Minibinder against tyrosine phenol-lyase: edits at the interface and their predicted effects

The target is tyrosine phenol-lyase from Bacteria, an enzyme that breaks tyrosine down to phenol, pyruvate and ammonia. The chain used here may be only one domain of it. The structures and binding results on this page all came out of a model; none was measured.

Target sequence: MAVGLEEMTETEVAGSSPQFIEYFAERLQEYGVPVVTPPGGLACHVDAKAFLPHIPPLQYPAEALNAAMYLVSGARGVERGTMSEDRDQNGDEIVARMELVRIAIPRRAFTLGQIEYVAQRVSWLHQHRELIGGLRFVEEPPVMRFFFGRLEPLGGDWGKKIVDAFHTDFGTEL

The site on the target is largely greasy, with positive charge around it. F146, F147 and F148 form an aromatic patch, with V143 and M144 beside it. V78, R80 and R102 lie on neighbouring strands, and loops supply G41, L42, P106 and R107. The acids E79 and D86 are the exceptions to the positive charge.

The binder is a 76-residue minibinder made of three helices, and its starting sequence was the first baseline.

Starting binder sequence: HFKLPKNYDDLIEFIRQIAKAYFEAEDDEDYKNIYQEIKEVKDYLKKNGLEDLLKAGEKPLNFFEDRLKPYEDFLN

Here is the predicted structure of the unmutated complex.
């Protein structure tokens, strides 16, 4: 499922994409979620290194955060961290300087209410960040692993634990 | 203005250029241009009988296309 925070056509859209991004970043900051400031005009970058200090880069904290955010909020971001780059010629990881999840908010796809809905769930996830584990490749091609690779949770099904905890607190609402 | 891919190496380079443009995009016009380039390359591959290249690039091209689709109204 794409970032189908597709409302989307059912709800009146307000504001421009930069205004929605500024609102989203501001709300996340107010909830204590670590974000890169100021936001880039088309996207908010959540700082997965600060969000998940317990997950080392070789377990792909930005992609783990991206997956966890999708599970609780339906928001599908783009990893910008160690997983983004293929291995070097020796087969070694190129550890990224930053571990970011890029969240794009198209103006036609979201209402401010839906943006707040996502922000509250990311806030909840931050409060339960210890539940998020690392990832490893199950299938890792040598070229463009970001697109063609497949990953799985490390340390058991932490995704299920997150979903169960989320449903306890928010019910079965999507 | 990206070079039209005629083989797998060209296709991989096109995808790298699309990714760079996507992450460097500064406004909706940049997104619109990227979306248009993807659609044009897909159409080019279909019209020129390069279905093997289209299939090989489908996953990364769809990755960006799906993320750009909410902006498609700018193309109309």
């Amino acid at each position: 499922m794409a970032v189908g925070l597709e409302e989307m056509t059912e709800t009146e859209v307000a504001g421009s994409s930069p205004q929605f991004i500024e609102y989203f970043a501001e709300r996340l900051q107010e909830y204590g979620v670590p974000v890169v400031t100021p936001p880039g005009g088309l996207a908010c970058h959540v700082d997965a290194k600060a969000f998940l200090p317990h997950i080392p880069p070789l377990q792909y904290p930005a992609e783990a955060l991206n997956a966890a955010m999708y599970l609780v909020s339906g928001a599908r971001g783009v990893e910008r961290g160690t997983m983004s780059e293929d291995r070097d010629q020796n087969g070694d990881e190129i550890v990224a300087r930053m571990e970011l999840v890029r969240i794009a908010i198209p103006r036609r796809a979201f209402t401010l209410g839906q943006i707040e809905y996502v922000a509250q769930r990311v806030s909840w996830l931050h409060q339960h960040r210890e539940l998020i584990g690392g990832l490893r490749f199950v299938e890792e091609p040598p070229v463009m692993r970001f697109f063609f690779g497949r990953l799985e949770p490390l340390g058991g099904d932490w995704g299920k634990k997150i979903v169960d905890a989320f449903h306890t607190d928010f019910g079965t609402e999507l | 203005h990206f070079k039209l891919p005629k083989n797998y190496d060209d296709l991989i380079e096109f995808i790298r250029q699309i990714a760079k443009a996507y992450f460097e995009a500064e406004d909706d016009e940049d997104y619109k241009n990227i979306y248009q380039e993807i659609k044009e390359v897909k159409d080019y591959l279909k019209k020129n009988g390069l279905e093997d290249l289209l299939k090989a690039g489908e996953k990364p091209l769809n990755f960006f296309e799906d993320r750009l689709k909410p902006y498609e109204d700018f193309l109309n």

In the starting model, helix 1 of the binder placed I12 and I15 against the target's M144, and Y22 and F23 against its strands. Y31 on helix 2 reached L42 and R102. On helix 3, K59, P60, F63 and F64 covered the phenylalanine patch, and P70 and Y71 in the tail met P106.

Applied to the baseline, the edits A25->Y, D27->L and D28->I were predicted to disfavor binding by a wide margin. In the baseline, the binder's A25 and D27, in the loop after helix 1, made only light contact with the target's L42. D28, at the start of helix 2, lightly touched S17, L42 and R107. The mutant had no dependable predicted placement, so its new contacts can't be read. Swapping two acids for greasy residues near the positive R107 may have hurt, but the three edits were not separated. The starting design remained the baseline.

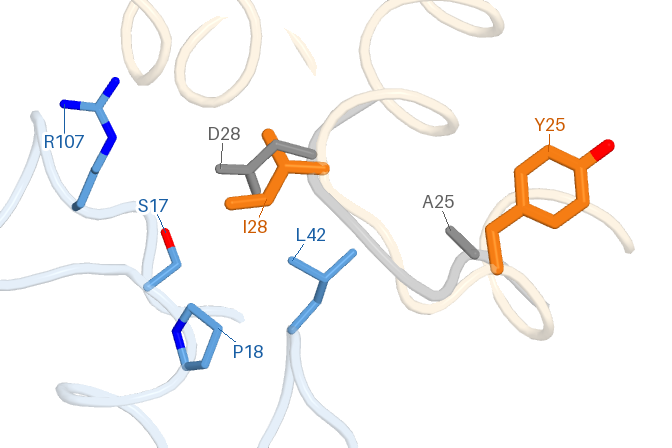
Close-up of D28->I and A25->Y, with the old side chains in gray, the new ones in orange and the target's S17, P18, L42 and R107 in blue; the mutant is laid onto the earlier design's pose. Each close-up shows one of several predicted models, with close polar atoms joined by dashes; only those that persist from model to model count as bonds in the text.

The next change made to the binder was I12->V, F64->I, P70->T and Y71->R, and the predicted outcome for binding was a large decline. Before the edits, I12 sat against the target's M144, F64 against F147, and P70 and Y71 both against P106. The model could not place this mutant reliably either. One plausible reason is that the edits took away two aromatic rings, and one of those was replaced by a positive charge on a site already rich in arginine. Which edit mattered most is unknown, and none was kept.

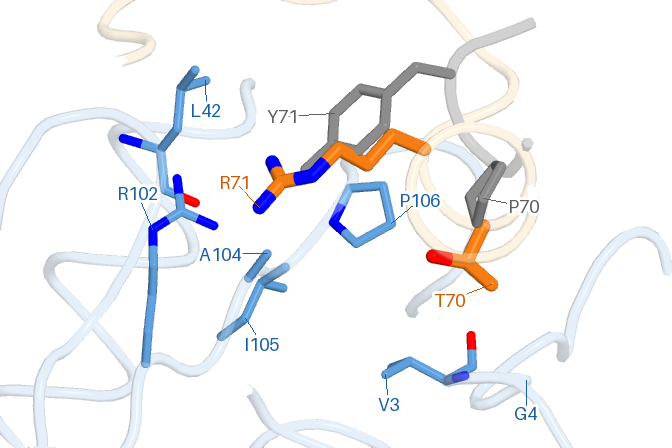
Close-up of Y71->R and P70->T near the target's V3, G4, L42, R102, A104, I105 and P106, with the mutant laid onto the earlier design's pose.

Following A25->F, the binder was predicted to bind the target much less tightly. This was a single edit, so the loss belongs to it alone. The binder's A25 had made only a faint contact with the target's L42, and with phenylalanine there the model no longer settled on a trustworthy pose. The likely reason is size: a small residue was replaced by a large ring where the chain passes close to the target. Alanine stayed in the baseline.

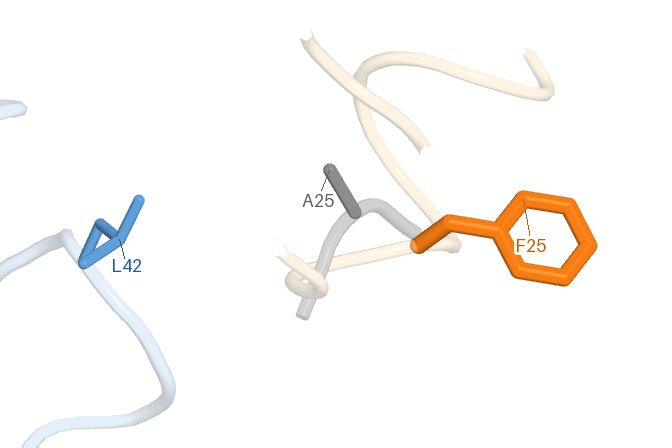
Close-up of A25->F beside the target's L42.

Applied to the baseline, A19->M was predicted to favor binding, by a clear but not large step. A19, on helix 1 of the binder, had no lasting contact with the target. M19 lay against the target's S84, F146 and F147. The model also showed R16 in a salt bridge with D86 and resting on M144, and the backbone of F23 hydrogen-bonded to R80. A close contact between the like charges of the binder's R67 and the target's R76 disappeared. The probable reason is that a long, greasy side chain filled space next to the phenylalanines. M19 was carried forward.

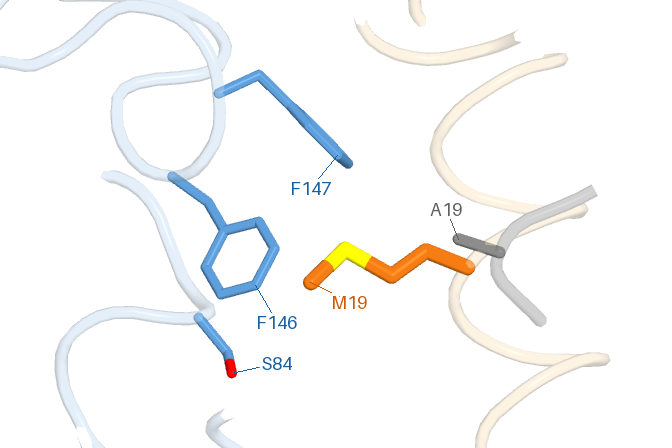
Close-up of A19->M with the target's S84, F146 and F147.

Another change was then made to the binder, I15->M, K20->E and P60->L, and the outcome for binding was a large predicted decline. I15 had rested on the target's M144, and P60, on helix 3, had covered F147 and F148. K20 had no steady contact with the target. No reliable pose came back for the mutant, so the contacts don't explain the loss. All three new residues are plausible on a helix, and nothing here shows which one did the harm. The baseline kept I15, K20 and P60.

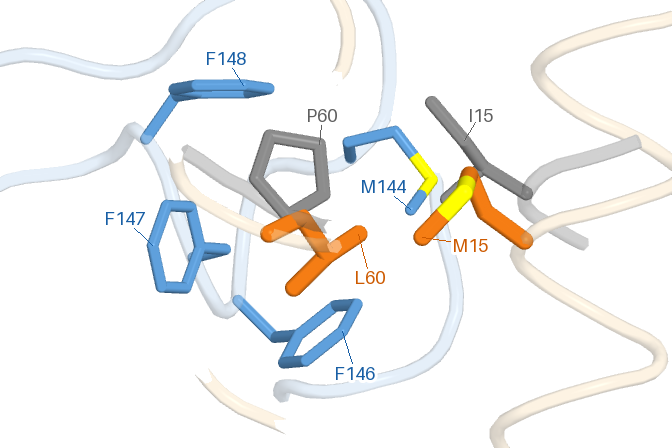
Close-up of P60->L and I15->M around the target's M144, F146, F147 and F148.

Following I15->V, E26->D, D27->T and D28->E, the binder was predicted to bind the target more tightly, again by a clear step. V15 kept the contact with the target's M144 and added one with F147. The side chain of D26 hydrogen-bonded to the backbone of G41, where E26 had only brushed G41 and L42. T27 touched L42 as lightly as D27 had. E28 formed a salt bridge with R107, which fits an acid facing a base. On the other side of the ledger, I12 and R16 lost their contacts with M144. The gain belongs to the group as a whole, and all four edits joined the baseline.

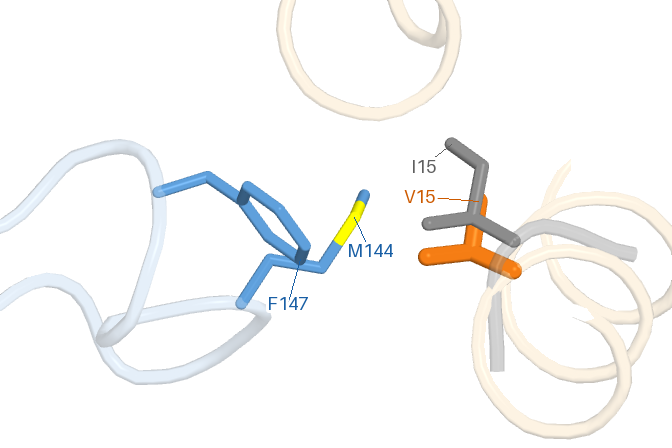
Close-up of I15->V next to the target's M144 and F147.

Applied to the new baseline, Y8->H, I12->V and R16->K were predicted to favor binding, once more by a clear step. Y8 had rested on the target's M144, while H8 only grazed V143 and M144. V12 lay against both V143 and M144, where I12 had reached only V143. K16 kept the light touch on D86 that R16 had, as well as its positive charge. Y31 lost its packing against R102. The contacts moved in both directions, so they don't fully explain the gain, and it can't be assigned to one edit. All three were carried forward.

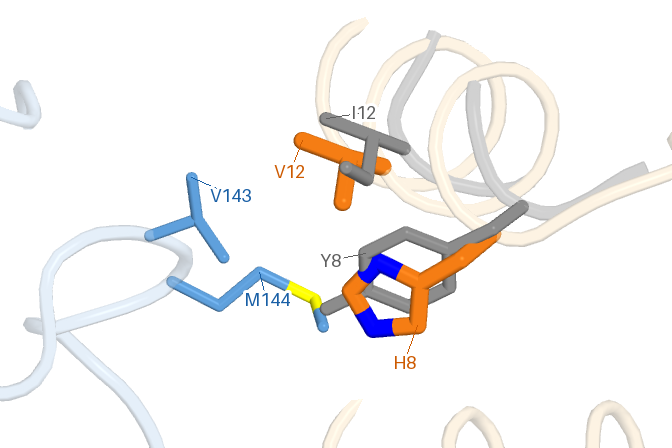
Close-up of I12->V and Y8->H at the target's V143 and M144.

The change made to the binder next was K16->R, D26->E, E28->Q and F63->Q, and the predicted outcome for binding was a large decline. In the baseline, D26 bonded to the backbone of the target's G41, E28 paired with R107, and F63 sat among V78, F146 and F147. The mutant had no dependable pose. Replacing F63 with a polar glutamine in such greasy surroundings is a likely contributor, though the four edits arrived together and the share of each is unknown. The baseline was unchanged.

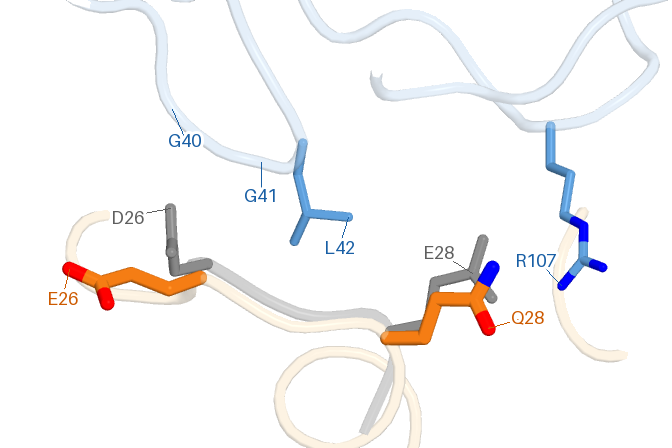
Close-up of E28->Q and D26->E near the target's G40, G41, L42 and R107, with the mutant laid onto the earlier design's pose.

Following P60->F, the binder was predicted to bind the target much less tightly. This time the model did place the mutant with confidence. F60 kept the contacts P60 had with the target's F147 and F148 and added one with M144, so on packing alone it looked like a gain. The one listed loss was the hydrogen bond from the backbone of F23 to R80. That hints that the larger ring disturbed the fit elsewhere, but the contacts don't settle it. P60 stayed.

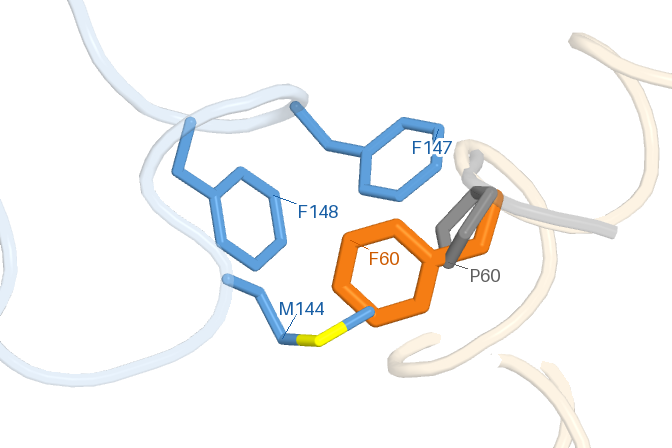
Close-up of P60->F with the target's M144, F147 and F148.

Applied to the baseline, L4->M, M19->E, P60->E and N76->Q were predicted to disfavor binding strongly. L4 and N76, near the two ends of the binder, had no steady contact with the target. M19 lay against S84, F146 and F147, and P60 against F147 and F148. No reliable placement was found for the mutant. Two new negative charges facing a phenylalanine patch are the likeliest cause, although the group was not taken apart. None of the four was kept.

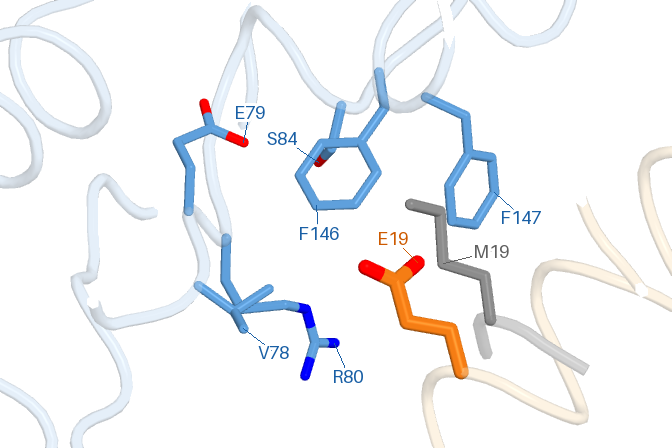
Close-up of M19->E near the target's V78, E79, R80, S84, F146 and F147.

The following change made to the binder was E28->D, and the predicted outcome for binding was no real change. The shorter acid kept the salt bridge with the target's R107. Both residues carry the same negative charge, which probably explains why the swap cost so little. The baseline kept E28.

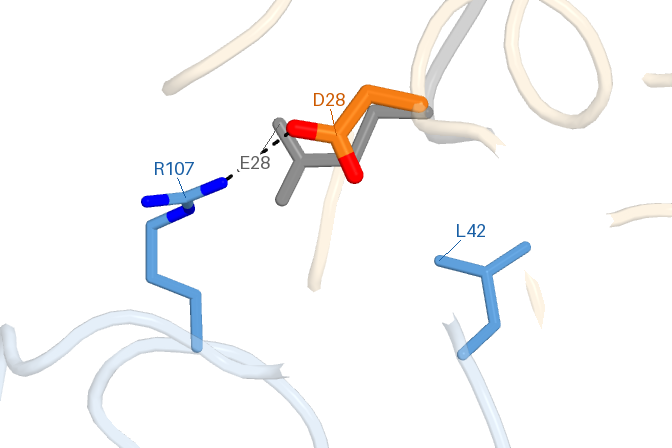
Close-up of E28->D with the target's L42 and R107.

Following E28->Q, the binder was predicted to bind the target about as tightly as the baseline. Glutamine is neutral, and the salt bridge with R107 was gone, leaving a light touch on the target's L42. The model therefore seems to give that charge pair little weight. The result also means that this edit, on its own, does not account for the heavy loss seen when it was combined with K16->R, D26->E and F63->Q. E28 stayed in the baseline.

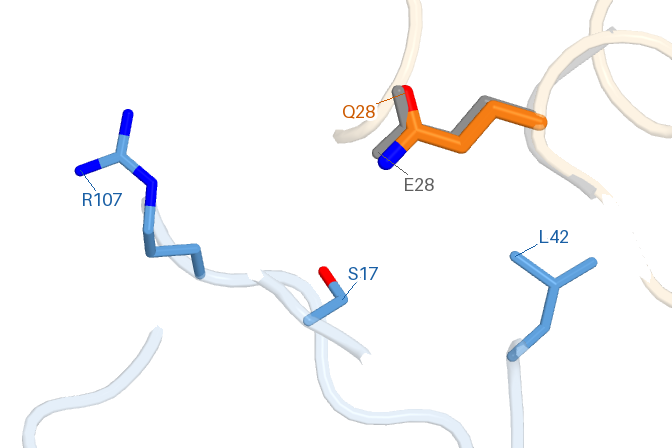
Close-up of E28->Q near the target's S17, L42 and R107.

Applied to the baseline, K16->M was predicted to be close to binding-neutral. K16 had only grazed the target's D86, and M16 only grazed S84. Losing a positive charge near an acid might have been expected to cost something, but the contact was slight to begin with, which is probably why little changed. K16 was retained.

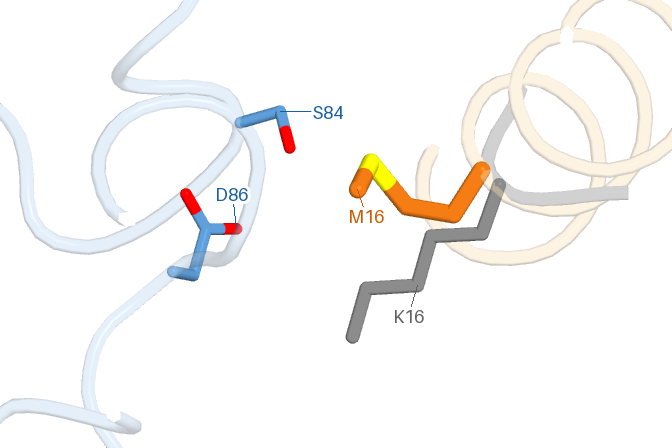
Close-up of K16->M with the target's S84 and D86.

The change made to the binder here was V15->I, M19->A and T27->K, and the predicted outcome for binding was a large decline. I15 held the same contacts with the target's M144 and F147 as V15, and K27 touched L42 as lightly as T27. A19 lost everything M19 had against S84, F146 and F147. The side chain of Y22 also let go of R102, and the backbone bond from F23 moved from R80 to R102. The lost packing at position 19 is the most visible suspect, but the edits were not tested apart. The baseline stood.

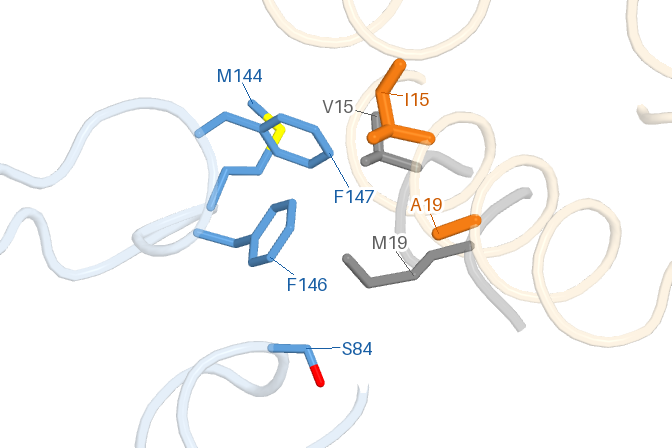
Close-up of V15->I and M19->A around the target's S84, M144, F146 and F147.

Following M19->I, the binder was predicted to bind the target much less tightly. This edit was made alone. I19 kept F147 but lost the target's S84 and F146, probably because isoleucine is shorter than methionine. The hydrogen bond from Y22 to R102 and the one from the backbone of F23 to R80 were lost too. New contacts from Y22 to V78 and from F74 to R108 did not make up for it. M19 stayed.

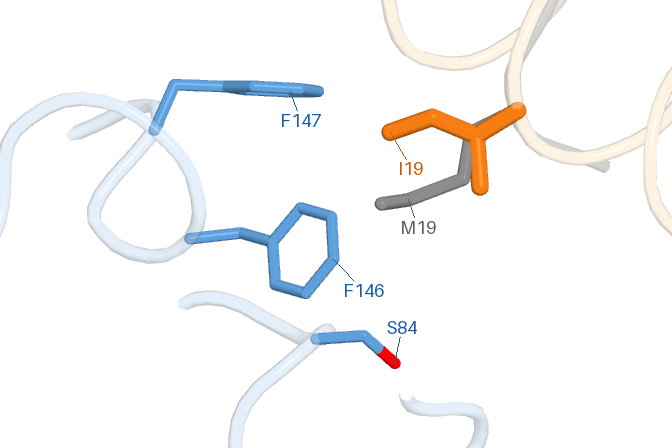
Close-up of M19->I with the target's S84, F146 and F147.

Applied to the baseline, Y22->F, A25->P, R67->F and Y71->W were predicted to disfavor binding by a wide margin. F22 still lay against the target's R102 and gained V78, but without the hydroxyl its side chain could no longer hydrogen-bond to R102; a backbone bond appeared instead. P25 kept a light touch on R102 and lost L42. F67 rested on V78, and W71 spread over L42, I105 and P106. Elsewhere, V12 lost V143 and the backbone of F23 lost R80. More aromatic surface did not rescue the mutant, and the cause can't be pinned to one edit.

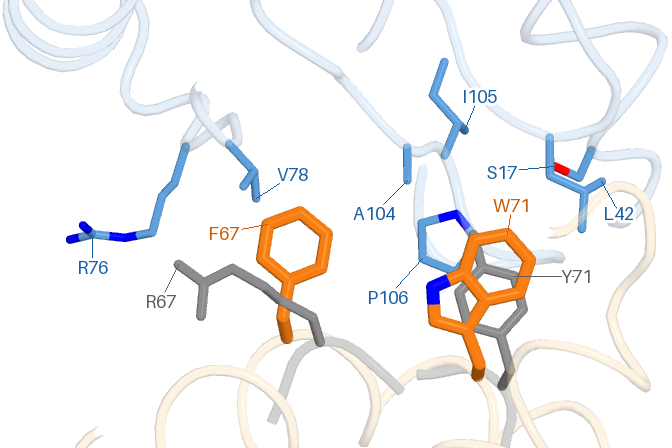
Close-up of Y71->W and R67->F near the target's S17, L42, R76, V78, A104, I105 and P106.

The best design overall was therefore the baseline reached with Y8->H, I12->V and R16->K. It also carries A19->M, I15->V, E26->D, D27->T and D28->E, and it was predicted to bind far better than the starting design.

Final binder sequence: HFKLPKNHDDLVEFVKQIMKAYFEADTEEDYKNIYQEIKEVKDYLKKNGLEDLLKAGEKPLNFFEDRLKPYEDFLN

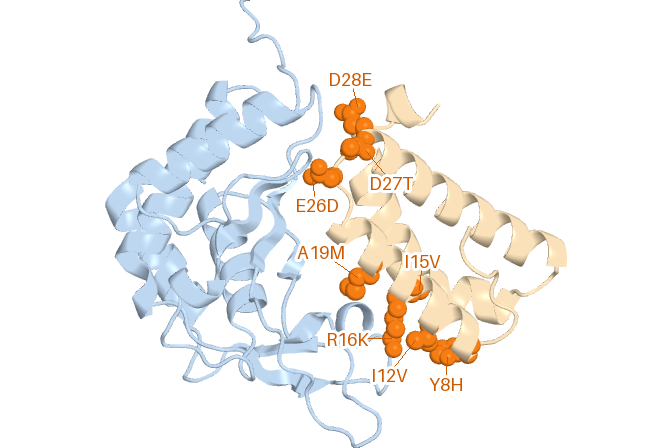
The whole final complex, with the target in pale blue, the binder in pale orange and the side chains that differ from the start as orange spheres.

What this target wants, as far as the predictions go, is a greasy, well-fitted surface against M144 and F146 to F148. Position 19 of the binder is the clearest case. Methionine was favored there, isoleucine alone was much worse, and alanine and glutamate appeared only in weaker designs. Positions 12 and 15 suit valine or isoleucine. Valine came in with improving groups at both, though I12->V also sat in a failing one.

P60 is best left alone: phenylalanine by itself was strongly disfavored, and leucine and glutamate both fell in failing groups. F63 and F64 also look worth keeping as aromatics, with less certainty, since each was changed only alongside other edits. The same caution applies to Y22, which bonds to R102, and to P70 and Y71 against P106.

Position 25 should stay small, as phenylalanine alone was heavily disfavored. D26 looks useful for its bond to the backbone of G41, but it was never tested alone. Positions 16 and 28 are forgiving: K16->M, E28->D and E28->Q each changed little, so the predictions favor spending effort elsewhere.

Finally, extra contact is not enough. P60->F gained a neighbour and still lost heavily. In every confidently placed mutant that fared much worse, the backbone bond from F23 to R80 was missing. That may be a symptom rather than a cause, but it is worth checking in any new model.